Mutations in a minibinder against a YCII-related domain-containing protein

A leucine lies on the face of a helix in the target, a YCII-related domain-containing protein from Betaproteobacteria. With a nearby valine, alanine and glycine, it forms a nonpolar patch bordered by charged side chains.

Target sequence: MSLKHVVILRAGPQWQAGQPLRSQRFHVEHLAHWGKWLNKGLLLEGGHFMDHSGGLMILAEGVTEEDAMDFASKDPAVKNGVLIAYVKPWYQTVTSLVAAPTARPRDPDRF

Starting binder, 71 residues: GKPPSPEAFRELVEEVFDIMDFFPEQGYVDYNEEVFERIFRSMYEDEFGGSPDKYMKEFRKYVREYLKRKQ

All structures and binding effects here were computed, and experiments might show something different.

In the starting model, the binder's first helix set Ile19, Phe22 and Phe23 against target Ala32, Leu38 and Leu31, respectively. In its second helix, Arg38 and Asp46 formed salt bridges with target Glu29 and Lys36. Its first and third helices also held the target's C-terminal tail, chiefly Arg106, Arg110 and Phe111. Each variant carried binder mutations made on the running best, initially this design.

The first variant, with tryptophan in place of Phe17 and asparagine in place of Arg69, was predicted to bind worse and was dropped. Phe17 had lain against target Arg110 and Phe111, whereas the larger ring met only Arg110. In the third helix, the shorter asparagine lost Arg69's hydrogen bonds to the backbone of target Asp109 and Arg110. Either mutation could have been responsible.

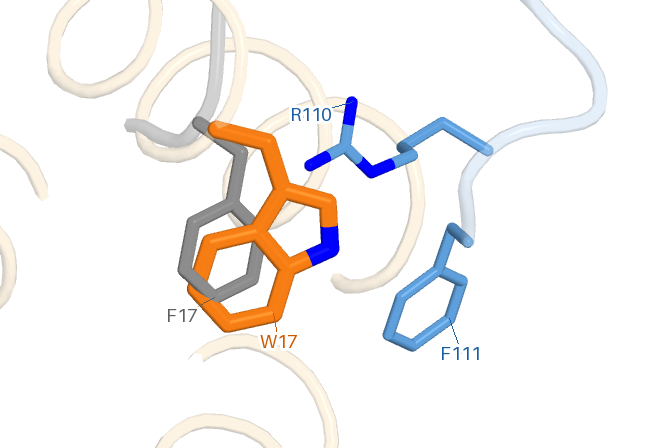
Tryptophan (orange) in place of Phe17 (gray), with target Arg110 and Phe111 in blue. In every panel, a dashed line is a polar contact in that particular model; the text follows the consensus of the predictions, so the two can differ.

Glutamine in place of Phe17, with methionine in place of Tyr62, left predicted binding about the same and was not kept. Gln17 still touched target Arg110 and Phe111, and Met62 still touched Phe111, suggesting that these contacts did not need aromatic rings.

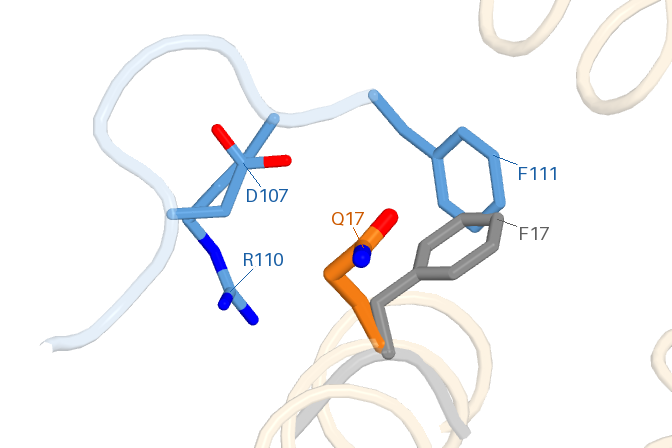
Glutamine in place of Phe17, with target Asp107, Arg110 and Phe111.

With leucine in place of Tyr28 and alanine in place of Lys54, the design was predicted to bind better and became the running best. In the loop after the first helix, tyrosine had grazed target His27 and Leu31, and leucine grazed only Leu31. Position 54, in the third helix, made no lasting contact either way. Binder Phe23 gained a contact with target Gly35, perhaps reflecting a closer fit, but neither mutation could be credited alone.

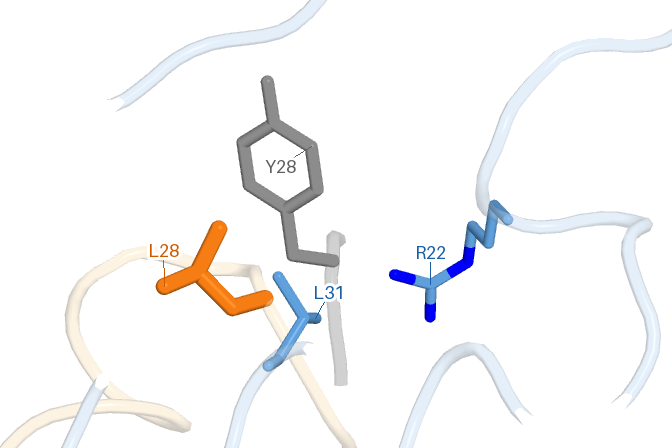
Leucine in place of Tyr28, with target Arg22 and Leu31.

A variant with glycine in place of Phe17 and valine in place of Ile19 was predicted to bind far worse and was discarded. Glycine gave up the contacts with target Arg110 and Phe111, valine stayed on target Ala32, and the binder shifted. Glycine may have destabilized the first helix and valine offered less nonpolar surface, though their effects were not separated.

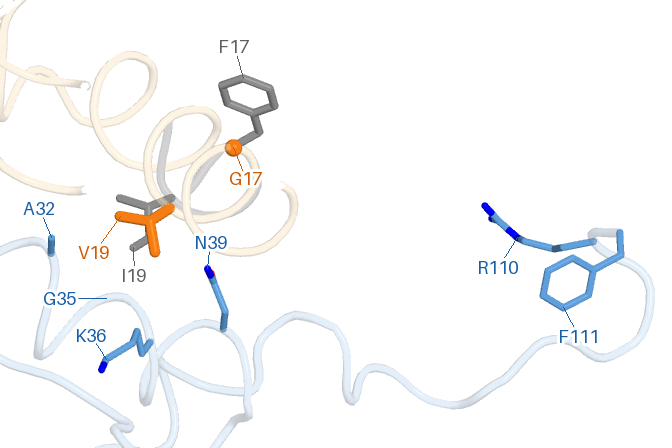
Valine in place of Ile19 and glycine in place of Phe17, with target residues including Ala32, Arg110 and Phe111.

Lysine in place of Asp18, with alanine in place of both Ile39 and Val63, gave a design predicted to bind better, which became the running best. Asp18 had formed salt bridges with target Arg106 and Arg110 and a backbone hydrogen bond with target Asn39. Lysine, whose charge does not suit arginines, lost the bridges and lay against Asn39, hydrogen-bonding to it. Binder Ala39 only skimmed target Val28 and Ala32, where isoleucine had rested, and position 63 stayed out of contact.

The binder moved, bringing its Ile19 onto target Gly35 and Lys36, while its Glu11 and Glu14 lost tail contacts. Those glutamate contacts had also vanished in both weaker variants, so their loss alone probably did not explain the setbacks. Together, these mutations seemed to trade the tail for a better seat on the target helix.

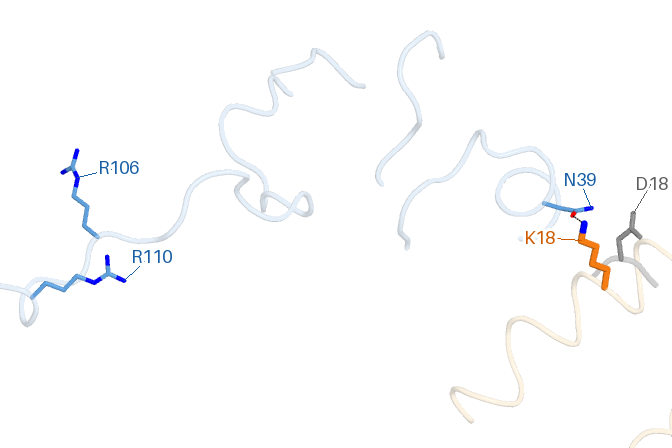
Lysine in place of Asp18, with target Asn39, Arg106 and Arg110.

Tryptophan in place of Leu28 and tyrosine in place of Ser42 made little difference to predicted binding and were not retained. Tryptophan left target Leu31 for Leu21 and His48. Tyrosine kept serine's contact with target Glu29, reached Ala32 and Pro76, and hydrogen-bonded to His33 and Lys36. A wider footprint thus brought no evident gain.

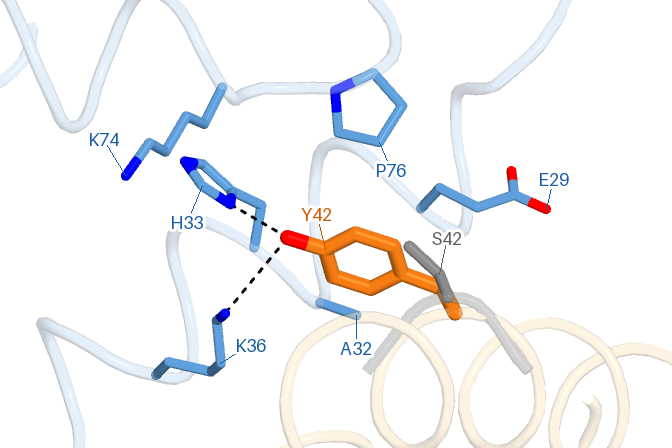
Tyrosine in place of Ser42, with target Glu29, Ala32, His33, Lys36, Lys74 and Pro76.

Carrying tyrosine in place of Phe22 and serine in place of Pro24, the next variant was predicted to bind better and took over as the running best. The ring stayed against target Leu38 but lost Asn39, and position 24 remained off the interface. Binder Met20 replaced Ile19 on target Ala32, and binder Phe23 again reached target Gly35. Removing a proline may have relaxed the end of the first helix, although that mutation was not tested alone.

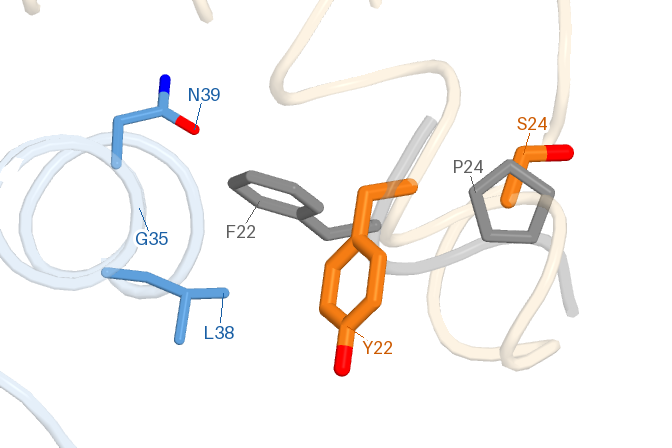
Tyrosine in place of Phe22 and serine in place of Pro24, with target Gly35, Leu38 and Asn39.

Predicted binding held level with isoleucine in place of each of Pro3, Val29 and Gly50, so the running best stood. Of these loop positions only 29 approached the target, brushing its Arg22, Val28 and Leu31 with either side chain.

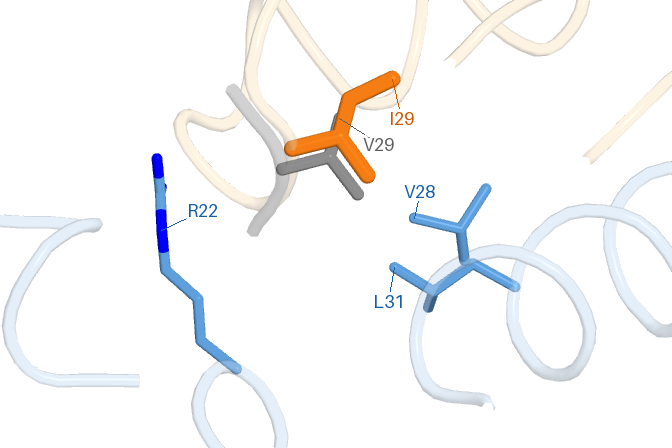
Isoleucine in place of Val29, with target Arg22, Val28 and Leu31.

Pairing arginine in place of Gln26 with isoleucine in place of Val29 also left the prediction much the same, and neither was kept. At the end of the first helix, arginine found no more of a partner than glutamine had, and position 29 kept its glancing contacts.

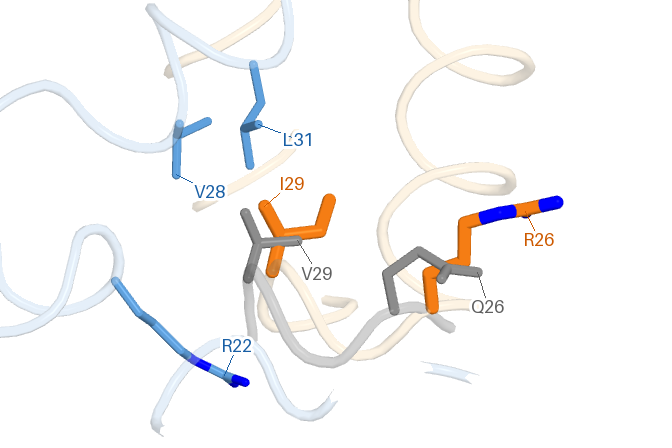
Isoleucine in place of Val29 and arginine in place of Gln26, with target Arg22, Val28 and Leu31.

A variant with arginine in place of both Gln26 and Lys61 was predicted to bind about equally well and was set aside. Neither position engaged the target, and the third-helix mutation preserved its charge.

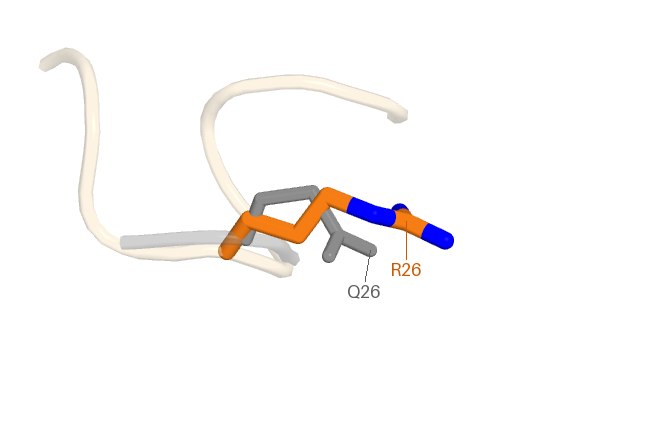
Arginine in place of Gln26, with no target residue near enough to draw.

Glutamate in place of Ala8, alongside arginine in place of Gln26, had no clear predicted effect and was not adopted. Both first-helix positions gained a charge but remained without stable target partners.

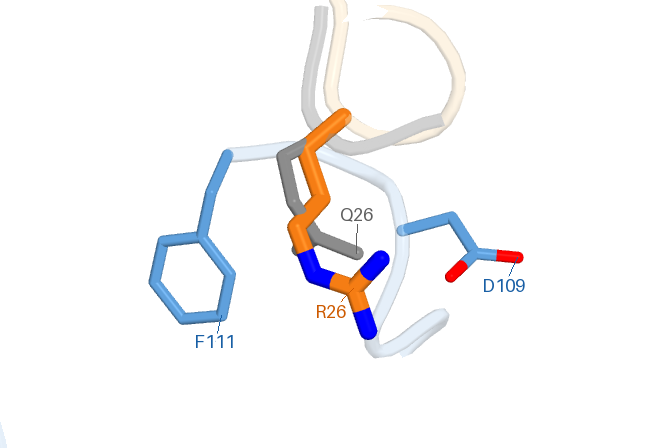
Arginine in place of Gln26, with target Asp109 and Phe111.

With isoleucine in place of Pro3 and Val29, and threonine in place of Val35, expected binding was similar and the running best stayed. Ile29 settled against target Val28 and Leu31, while Ile3 made no contact. In the second helix, threonine, shaped much like valine, stayed on target Val28. Binder Met20 lost target Ala32, possibly offsetting the closer loop contact.

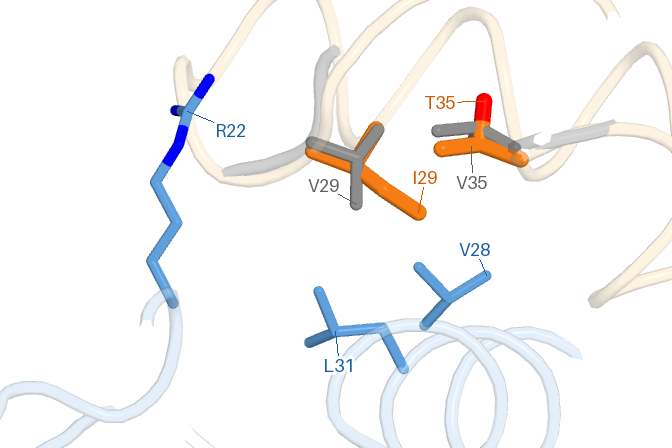
Isoleucine in place of Val29 and threonine in place of Val35, with target Arg22, Val28 and Leu31.

Alanine in place of Phe23 and isoleucine in place of Leu28 produced a variant predicted to bind far worse, and it was dropped. The phenyl ring had covered target Leu31 and Gly35, where the absence of a side chain leaves room for a bulky partner. Alanine reached neither. Since Ile28 still touched Leu31, the missing ring was the likelier cause, though it was not isolated.

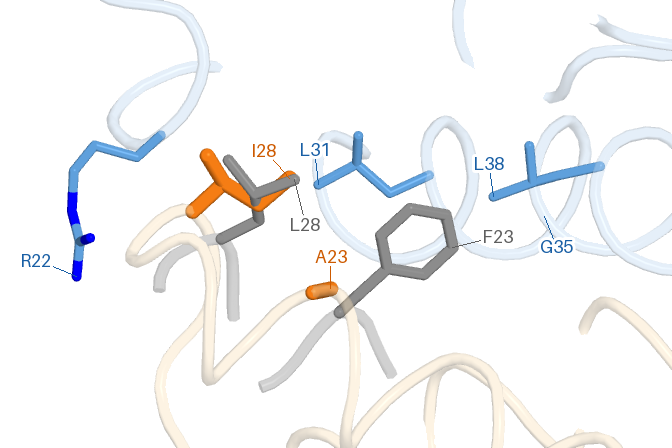
Isoleucine in place of Leu28 and alanine in place of Phe23, with target Arg22, Leu31, Gly35 and Leu38.

With isoleucine in place of Leu28 and lysine in place of Val29, the design was predicted to bind worse and was not kept. Both new side chains touched target Leu31, but position 29 lost its light contacts with target Arg22 and Val28. A positive charge may have been unwelcome between a nonpolar patch and an arginine, or isoleucine's branching may have strained the loop.

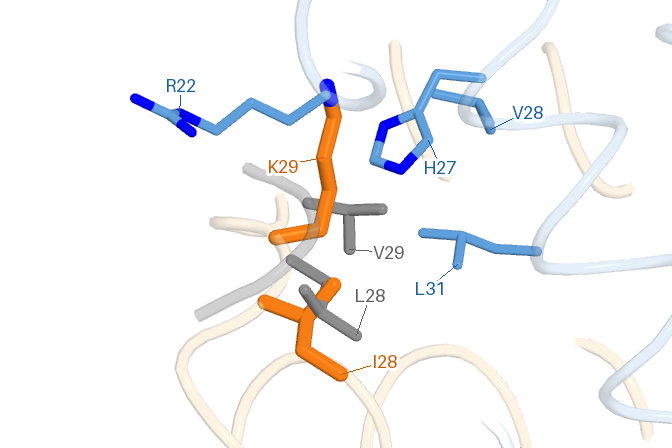
Isoleucine in place of Leu28 and lysine in place of Val29, with target Arg22, His27, Val28 and Leu31.

Combining arginine in place of Gln26, isoleucine in place of Val29 and leucine in place of Tyr62 hardly moved predicted binding, and the running best remained. Contacts at 26 and 29 were unchanged. Tyr62 had already lost its original hold on target Phe111, and leucine did not restore it.

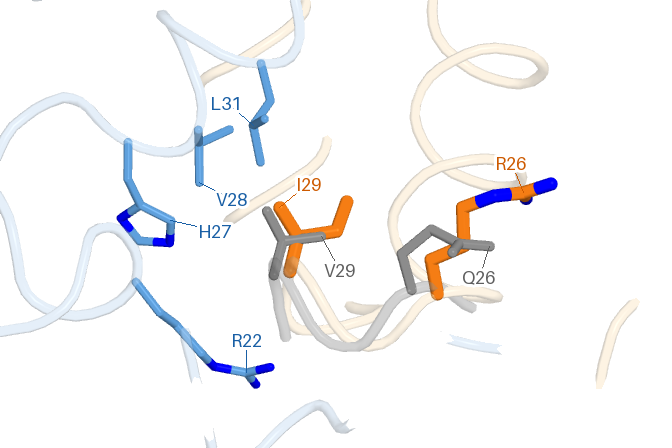
Isoleucine in place of Val29 and arginine in place of Gln26, with target Arg22, His27, Val28 and Leu31.

Arginine in place of Gln26 and glycine in place of Phe36 were together predicted to be roughly neutral and were not carried forward. Neither position held the target before or after, although binder Met20 slipped off target Ala32. Whether the second helix would stay stable with glycine remained open.

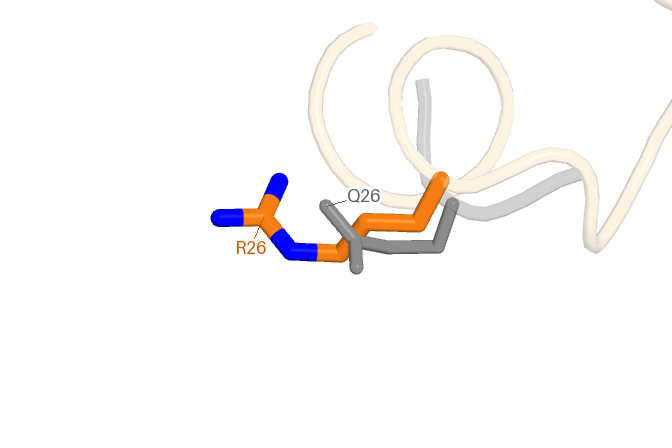
Arginine in place of Gln26, with no target residue within drawing range.

A variant with isoleucine in place of Val29 and threonine in place of Val35 was predicted to bind about as well as the running best and did not replace it. As before, Ile29 rested on target Val28 and Leu31, Thr35 stayed on Val28, and binder Met20 left target Ala32.

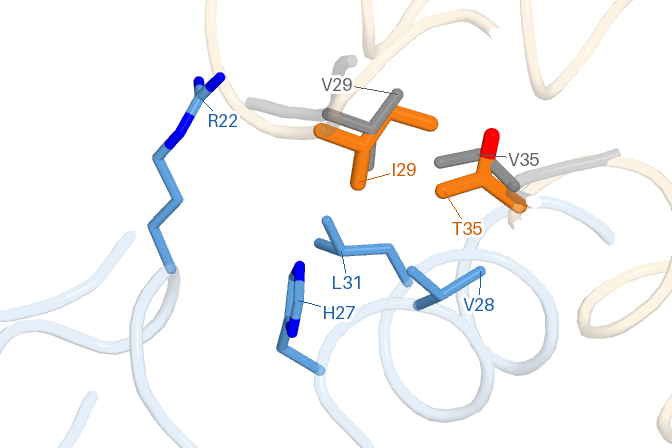
Isoleucine in place of Val29 and threonine in place of Val35, with target Arg22, His27, Val28 and Leu31.

The best design overall carried Lys18, Tyr22, Ser24, Leu28, Ala39, Ala54 and Ala63. It was predicted to bind far better than the start, and its interface was modelled with confidence.

Final binder: GKPPSPEAFRELVEEVFKIMDYFSEQGLVDYNEEVFERAFRSMYEDEFGGSPDAYMKEFRKYAREYLKRKQ

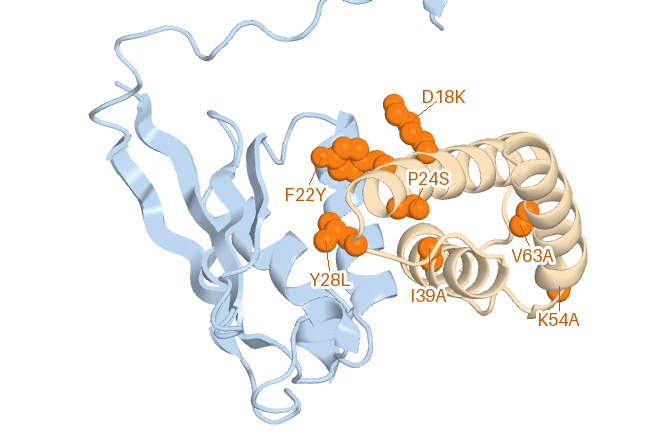
The final complex, with the target pale blue, the binder pale orange and the mutated side chains as orange spheres.

The predictions favored covering the target helix from Val28 to Asn39 over holding the tail. The nonpolar center used an aromatic ring at binder position 23 over target Leu31 and Gly35, and another at 22 on target Leu38. Around them, binder Ile19 met target Gly35 and Lys36, binder Met20 and Met43 met target Ala32, and binder Leu28 met target Leu31. Valine or threonine at binder position 35 suited target Val28.

At the rim, binder Lys18 lay against target Asn39, while binder Asp30, Arg38 and Asp46 paired with target Arg22, Glu29 and Lys36, respectively, though no mutation tested those bridges. Extra bulk at 42 or charge at 26 brought no predicted gain. With the caveat that mutations always came in groups, the predictions favored avoiding a small residue at binder position 23, glycine at 17 with valine at 19, tryptophan at 17 with asparagine at 69, and isoleucine at 28 with lysine at 29.